# Mutating a nanobody against a SWIM-type domain-containing protein

Target, a SWIM-type domain-containing protein from Brachionus: MNISSNISNQLFLKELEANLLEQLKLTYQTDQIINDDLLESLYFIYKSPLLEVLNQIDKYDQQEQQKQPGQPPSEPLVSIVKCDKRFIYQVKGSFNYYLFDKINFCTCSSFKYNVLHKAEYIYCKHMIMIKLLTAMNRVPVREVKENELFELIKHIQ

Starting nanobody, numbered sequentially along its chain: QVQLVESGGGSVQPGGSLRLSCVVSGYTVSIAAVGWFRQVPGKGLEWVSGIIPRLDVTYYADSVKGRFTISQDNAKNTVYLQMNSLKPEDTAMYYCAAAGDDDDDGSPTAYWGKGTQVTVSS

The predicted pose of the binder on its target:
């Protein structure tokens, strides 16, 4: 039988990823940390882009911990921009990146080169950031008017 | 080179039980995950159950929760699928797959067994 195809492997890895993200959700709610065994399992899927994401989360958390009383929190690393039932993700960076709700495409150069062209990684760091922070319940929602959402969607192309 | 051999399939009446085995061999690194999948001829591959050995976590498709149990025996490099309360719709070719970390390239890969037939009929 010839079951070892790209489609079959994608199905296996998708189910594994979903379970790992569910484990992250459950354990992070309790411990507010990501245990080492879970990180090693996530690394199997995400590879080196995961390390950059974790570093960015750590830096964000260190900056928030160093703030004086009364200082407002920093802009979230990831937020949902929503109007009615439609939404996109906003990922903070030197400039913001915007991704659709299914998180299956990104316009960044790493996605184009390392995911689509070289097939070296399954996801770029922006996609991974959304997935991890969603599981960690760290993606706030920002309600906007329809015209603002439409203008942001234009940037996804 | 990773090799997987399934066994334990067969024919059983509805309500019966079978235990599938998947023996994993041919590599020195830990298995990142093992999964069971099934396929009815002419239909797509359906995920059934998985285990993440490092975390000792088991997970199941909704259609088999409460009836199937995945487990591991690390001394034998074997993963089991205990299938209880079998139904005619469980009839399929069952495959195990293992995610091995044999290669440091970017894309993770999976290795598949040849499958074992399970038939549930009166």
């Amino acid at each position: 039988m010839n079951i070892s195809s790209n489609i079959s492997n994608q199905l296996f890895l998708k189910e594994l990823e979903a379970n790992l993200l569910e484990q992250l959700k459950l354990t992070y709610q309790t411990d507010q940390i990501i245990n080492d065994d879970l990180l090693e399992s996530l690394y199997f899927i995400y590879k080196s882009p995961l390390l950059e994401v974790l570093n960015q989360i750590d830096k964000y958390d260190q900056q928030e911990q160093q703030k004086q009383p009364g200082q407002p929190p920093s802009e979230p690393l990831v937020s949902i921009v929503k109007c009615d039932k439609r939404f996109i993700y906003q990922v903070k960076g030197s400039f913001n990146y915007y991704l659709f709700d299914k998180i299956n495409f990104c316009t960044c150069s790493s996605f184009k080169y390392n995911v689509l062209h070289k097939a070296e990684y399954i996801y770029c760091k922006h996609m991974i950031m959304i997935k991890l922070l969603t599981a960690m319940n760290r993606v706030p929602v920002r309600e906007v008017k329809e015209n603002e959402l439409f203008e942001l969607i234009k940037h996804i192309q | 080179q990773v090799q997987l051999v399934e066994s334990g399939g067969g024919s059983v009446q509805p309500g019966g039980s079978l235990r599938l085995s998947c023996v994993v061999s041919g590599y020195t690194v830990s298995i990142a995950a093992v999964g069971w999948f099934r396929q009815v001829p002419g239909k797509g591959l359906e995920w059934v159950s998985g285990i993440i050995p490092r975390l000792d976590v088991t997970y199941y498709a909704d259609s088999v929760k409460g009836r199937f149990t995945i487990s591991q025996d690390n001394a034998k490099n074997t993963v089991y699928l205990q299938m209880n309360s079998l139904k005619p719709e469980d009839t399929a070719m069952y495959y195990c797959a293992a995610a091995g970390d044999d290669d440091d390239d970017g894309s993770p890969t999976a290795y598949w067994g040849k499958g074992t037939q399970v038939t549930v009929s009166s």

All structures and binding outcomes here were computed, with no affinity measurements behind them.

1. The binder bearing G35D, R54K, S107G and P108G was predicted to stick to the target far worse than the starting nanobody, which served as the template. In the template's CDR3, P108 lay against target L13, F44 and I122, and S107 hydrogen-bonded to the backbone of target A119. R54 in CDR2 formed a salt bridge with target E40, and G35 in CDR1 grazed target F12. The mutant could not be placed reliably. Lost proline packing or a carboxylate beside an aromatic ring may have hurt, but the mutations were not separated.

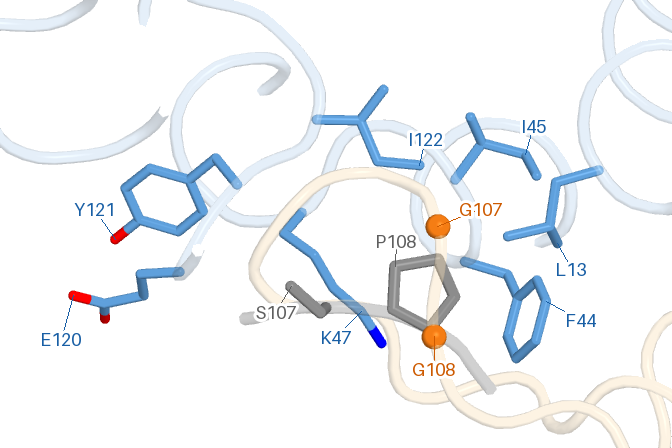
Binder mutations P108G and S107G overlaid on the template's pose, with old side chains in gray, new ones in orange and target residues, including L13, F44 and I122, in blue. Here and below, any dashes link polar atoms that lie close in one sampled model; the text goes by what most predictions agree on, which may be fewer bonds.

2. For the L55Y mutant, the predicted affinity declined sharply. L55 in CDR2 had rested against target D37 and L38, whereas tyrosine gave no dependable binding arrangement. The site probably accommodated a compact aliphatic side chain more readily than a long, rigid aromatic one.

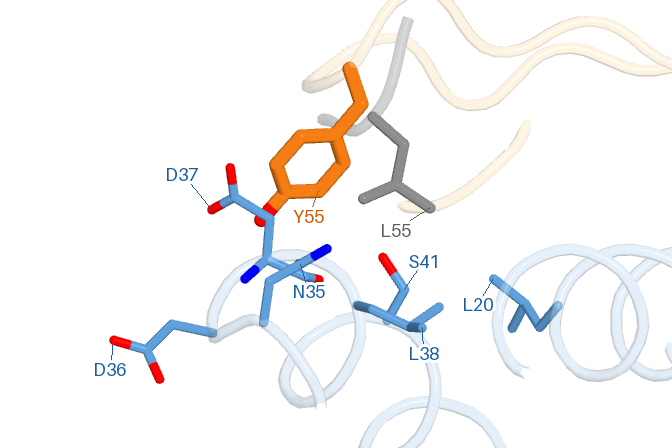
Binder mutation L55Y overlaid on the template's pose, with target L20, D37, L38 and S41.

3. For the G106D mutant, the computed strength of binding shrank. G106 in CDR3 had only brushed target K47, E120 and Y121, and the mutant's position on the target was uncertain. Aspartate may have been repelled by target E120, or the loop may have needed glycine's backbone freedom.

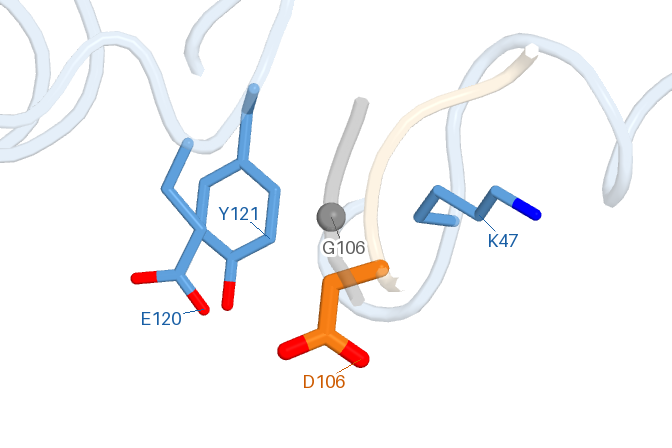
Binder mutation G106D with target K47, E120 and Y121.

4. Engineered into the template, A32V greatly tightened predicted binding. Alanine at this CDR1 position had touched target F44; valine kept that contact and also reached target S41. Its branched side chain plausibly filled spare room against the helix, outweighing the loss of packing between binder R54 and target E40. This mutant became the template.

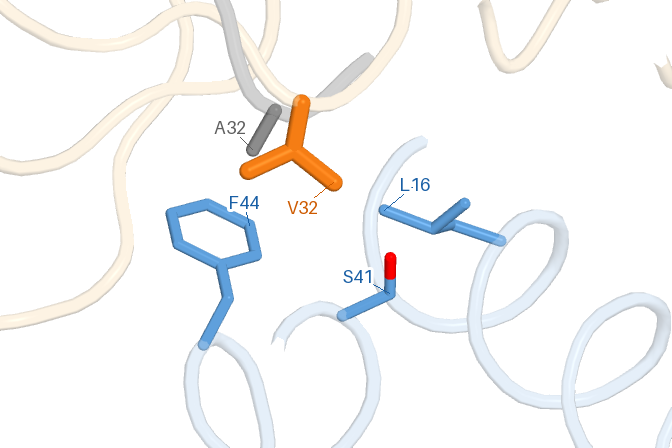
Binder mutation A32V with target L16, S41 and F44.

5. The binder bearing A33P, L55I, Y59K and S107Q was expected to stick far worse than the template. Each new residue gained a target partner: P33 added F44 to L16, I55 added Q23 to D37 and L38, K59 kept N19 and formed a salt bridge with E22, and Q107 met I122 where serine had skimmed K47. However, the binder shifted, losing the R54 salt bridge to target E40 and the packing of L45 and P108 against target S8 and F44, respectively. The local gains apparently did not repay this wider disturbance.

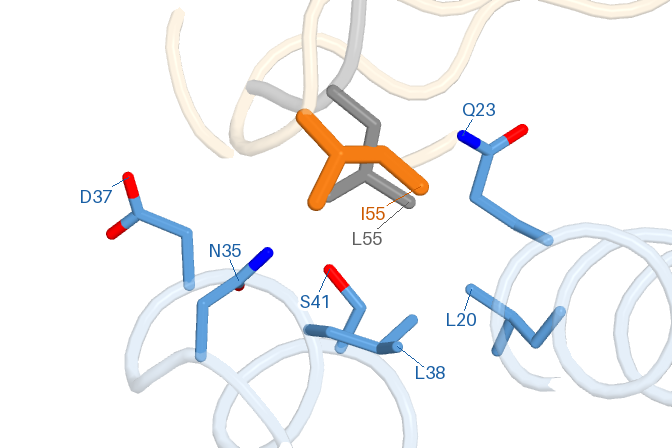
Binder mutation L55I with target Q23, D37 and L38.

6. For the L55W mutant, the modelled affinity declined steeply. Leucine's fit against target D37 and L38 gave way to a poorly defined complex. Together with L55Y, this suggested that the site had too little room for an aromatic ring.

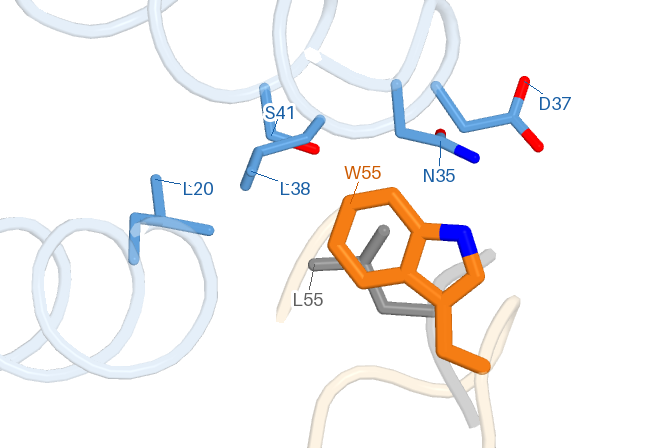
Binder mutation L55W with target L20, D37, L38 and S41.

7. For the mutant combining V34M, G35Y, A97F and A110H, the predicted strength of binding shrank drastically. Target F12 had been cradled by A97 and A110 in CDR3 and lightly touched by V34 and G35 in CDR1. With all of them enlarged, no convincing complex emerged. The added bulk probably occupied the space that the target's ring needed.

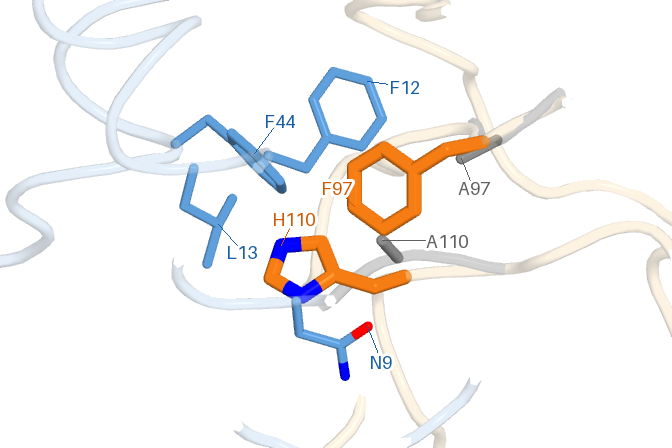
Binder mutations A110H and A97F overlaid on the template's pose, with target N9, F12, L13 and F44.

8. Engineered into the template together, R54K and D103E tightened predicted binding. Binder R54 had formed salt bridges with target D37 and E40; lysine still packed against D37 but paired only with E40. Position 103 in CDR3 had no lasting target contact before or after. A positive charge thus remained beside the acidic patch, but the contacts did not explain the gain or show which mutation supplied it. Both entered the template.

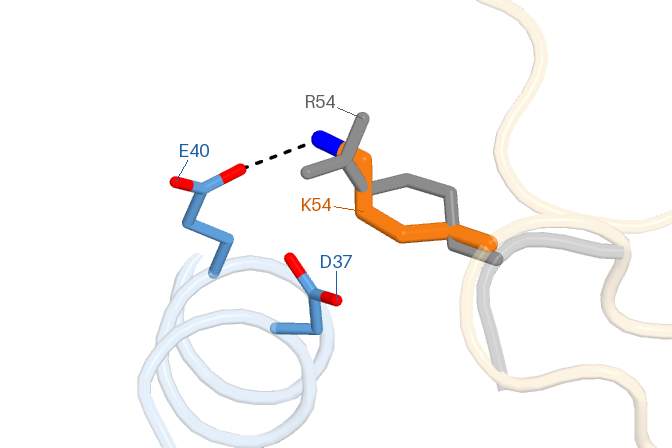
Binder mutation R54K with target D37 and E40.

9. The binder bearing A33H and A110S was predicted to stick much less well than the template. A33 in CDR1 had contacted target L16, and A110 in CDR3 had sat against target N9 and F12. The mutant had no trustworthy placement. Histidine may have crowded this largely nonpolar surface, or serine may have buried a hydroxyl without a partner.

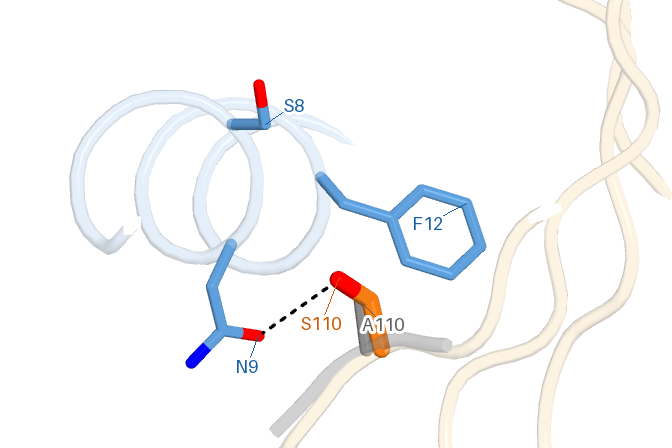
Binder mutation A110S with target S8, N9 and F12.

10. For the D101Q mutant, the computed affinity held about steady. Glutamine at this CDR3 position retained aspartate's packing against target F44 but lost its salt bridge to target K47. That ion pair seemingly contributed little, as often happens when water competes for the charges. The template kept D101.

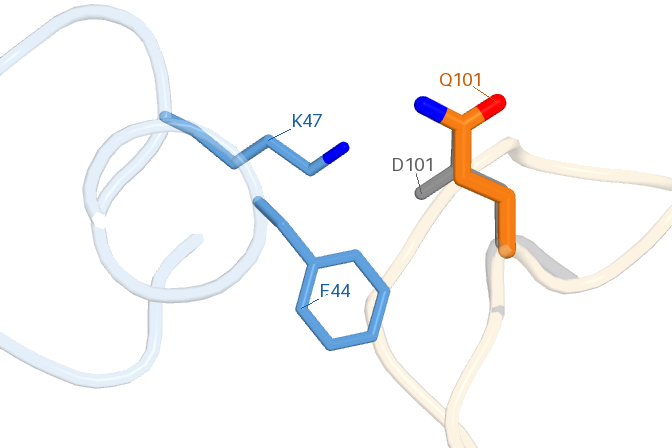
Binder mutation D101Q with target F44 and K47.

11. For the mutant with L55G and P108T, the modelled strength of binding shrank severely. L55 had lain against target D37 and L38, and P108 against target L13, F44, K47 and I122. No reliable binding geometry was found afterward. Glycine removed a packing side chain, while threonine replaced a rigid, nonpolar ring with a more polar group; either could have been costly.

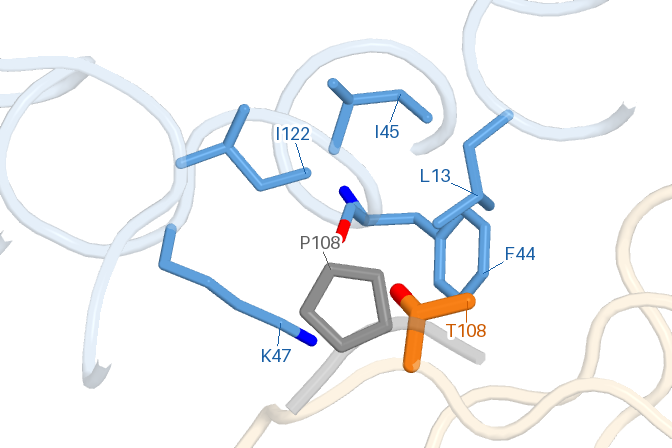
Binder mutation P108T overlaid on the template's pose, with target L13, F44, K47 and I122.

12. Introduced into the template, A33W and G35I greatly loosened predicted binding. These small CDR1 residues had faced the same helix, with A33 against target L16 and G35 just reaching target F12. The mutant could not be positioned with confidence. Although both replacements were hydrophobic, their size probably kept the helix from settling against the binder.

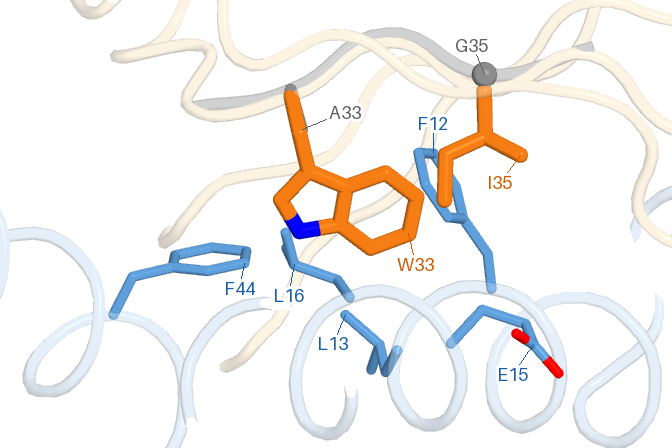
Binder mutations A33W and G35I overlaid on the template's pose, with target F12, E15, L16 and F44.

13. The binder bearing A99F was computed to stick far worse than the template. Alanine at this CDR3 position had touched target F12 and F44, and phenylalanine additionally reached target I3 and N9. Binder A33 and Y59 also gained contacts, with target F12 and E15, respectively. In the framework, however, L45 lost target I3 and L11, and Y95 lost target I3. The ring may have acted as a wedge, making contacts of its own while prying the target's N-terminal segment from the framework.

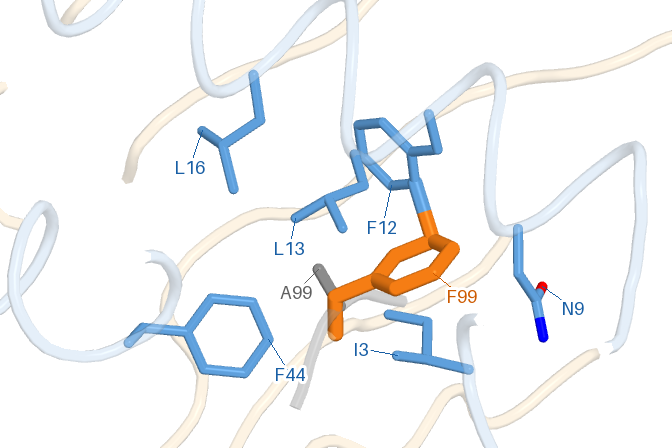
Binder mutation A99F with target I3, N9, F12 and F44.

14. For the V57L mutant, the predicted affinity was essentially unchanged. Valine and leucine at this CDR2 position both leaned on target Q23, and binder K54 gained packing against target E40. The site appeared to tolerate a slightly longer aliphatic side chain without rewarding it, and V57 stayed in the template.

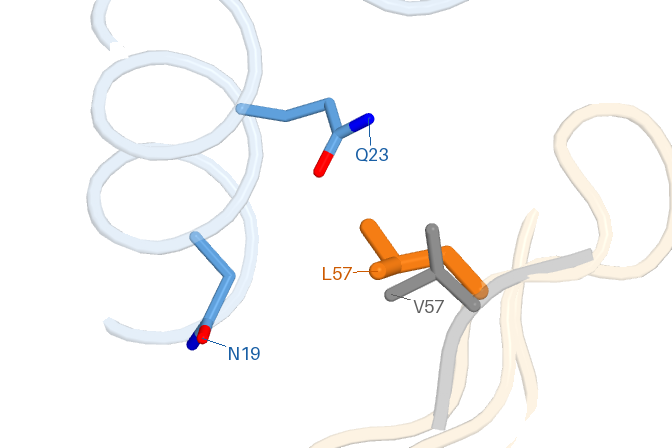
Binder mutation V57L with target N19 and Q23.

15. For the mutant carrying L55S, Y59D, S107F and P108R, the expected strength of binding shrank sharply. In the template, L55 had met target D37 and L38, Y59 had met target N19, and S107 had grazed target K47. P108 had nestled among target L13, F44, K47 and I122. The mutant's binding mode was unresolved. Arginine seemed ill suited to a hydrophobic patch bordered by lysine, although reduced CDR2 packing or the bulk of F107 could also have mattered.

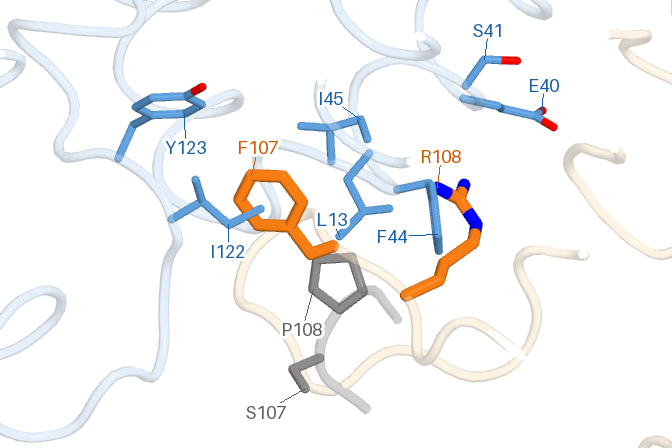
Binder mutations P108R and S107F overlaid on the template's pose, with target L13, F44, I45 and I122.

16. Engineered into the template, A97I and A110N drastically loosened modelled binding. Both alanines had contacted target F12, with A110 also touching target N9, and their replacement left no credible complex. As in mutant 7, crowding around the target's phenylalanine was a likely cause, though neither mutation was tested alone.

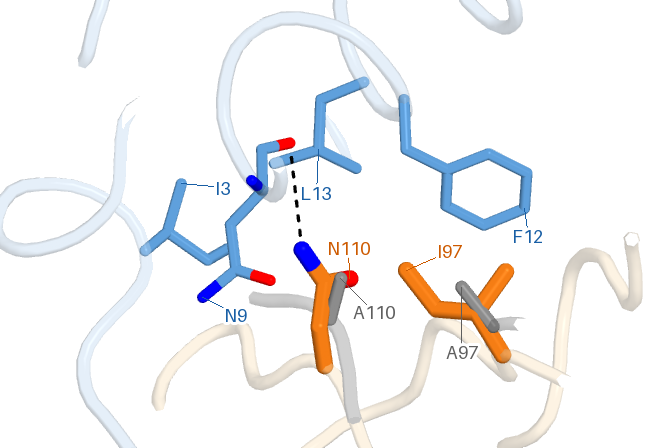
Binder mutations A110N and A97I with target I3, N9, F12 and L13.

17. The binder bearing V29S, D56G, G100L and S107R was predicted to stick better than the template. Positions 29 in CDR1 and 56 in CDR2 had no persistent target contact before or after, and position 100 in CDR3 still only grazed target F44. Where S107 had brushed target K47, R107 made a backbone-to-backbone hydrogen bond with target E120. Target K47 exchanged its salt bridge with binder D101 for one with D102, and its hydrogen bond to the G106 backbone for one to that of D104. Binder D105 gained a hydrogen bond to the backbone of target S48, while A110 lost its packing against target N9. A resettled CDR3 may have explained the gain, but no single mutation could be credited. All four were kept.

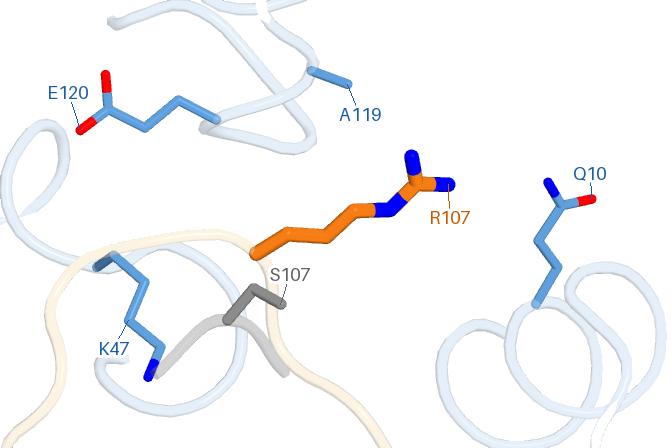
Binder mutation S107R with target K47, A119 and E120.

Mutant 17 was the best design overall and was predicted to bind far better than the starting nanobody. It carried V29S, A32V, R54K, D56G, G100L, D103E and S107R.

Final nanobody: QVQLVESGGGSVQPGGSLRLSCVVSGYTSSIVAVGWFRQVPGKGLEWVSGIIPKLGVTYYADSVKGRFTISQDNAKNTVYLQMNSLKPEDTAMYYCAAALDDEDDGRPTAYWGKGTQVTVSS

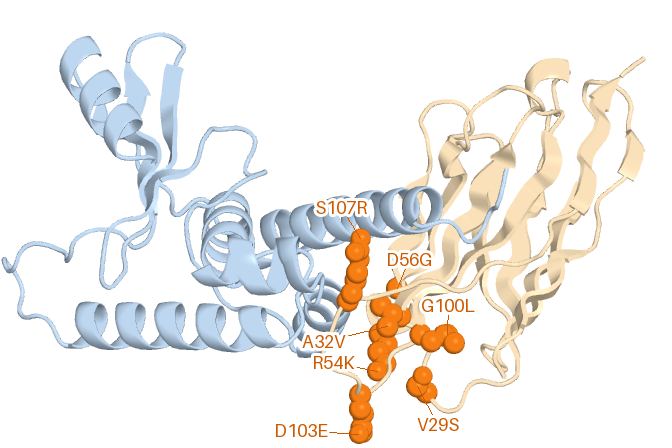
The whole final complex, with the target in pale blue, the binder in pale orange and the side chains that differ from the start as orange spheres.

The predictions favored a binder that left room for target F12, L16 and F44. Small residues lined this surface at binder A33, G35, A97, A99 and A110, and every mutant that enlarged any of them fared far worse, although only A99F isolated the effect. Modest growth was rewarded at position 32, where valine reached target S41 and F44. Larger hydrophobic side chains belonged in the framework, where F37, L45, W47, Y95 and W112, none of them mutated, held the target's N-terminal segment and adjoining helix.

In CDR2, the predictions favored leucine at 55, valine or leucine at 57, and a positive side chain at 54 facing target D37 and E40, though no uncharged residue was tried there. In CDR3, the best design kept P108 against the hydrophobic patch around target L13, F44 and I122, while residues 102, 104, 105 and 107 made polar contacts with target K47, S48, E120 and Y121. The charge at binder 101 appeared dispensable. The changes to avoid, by these predictions, were aromatic residues at 55 or 99 and, less certainly because they came only in combinations, replacement of P108 or added bulk and polarity at the other small positions around target F12.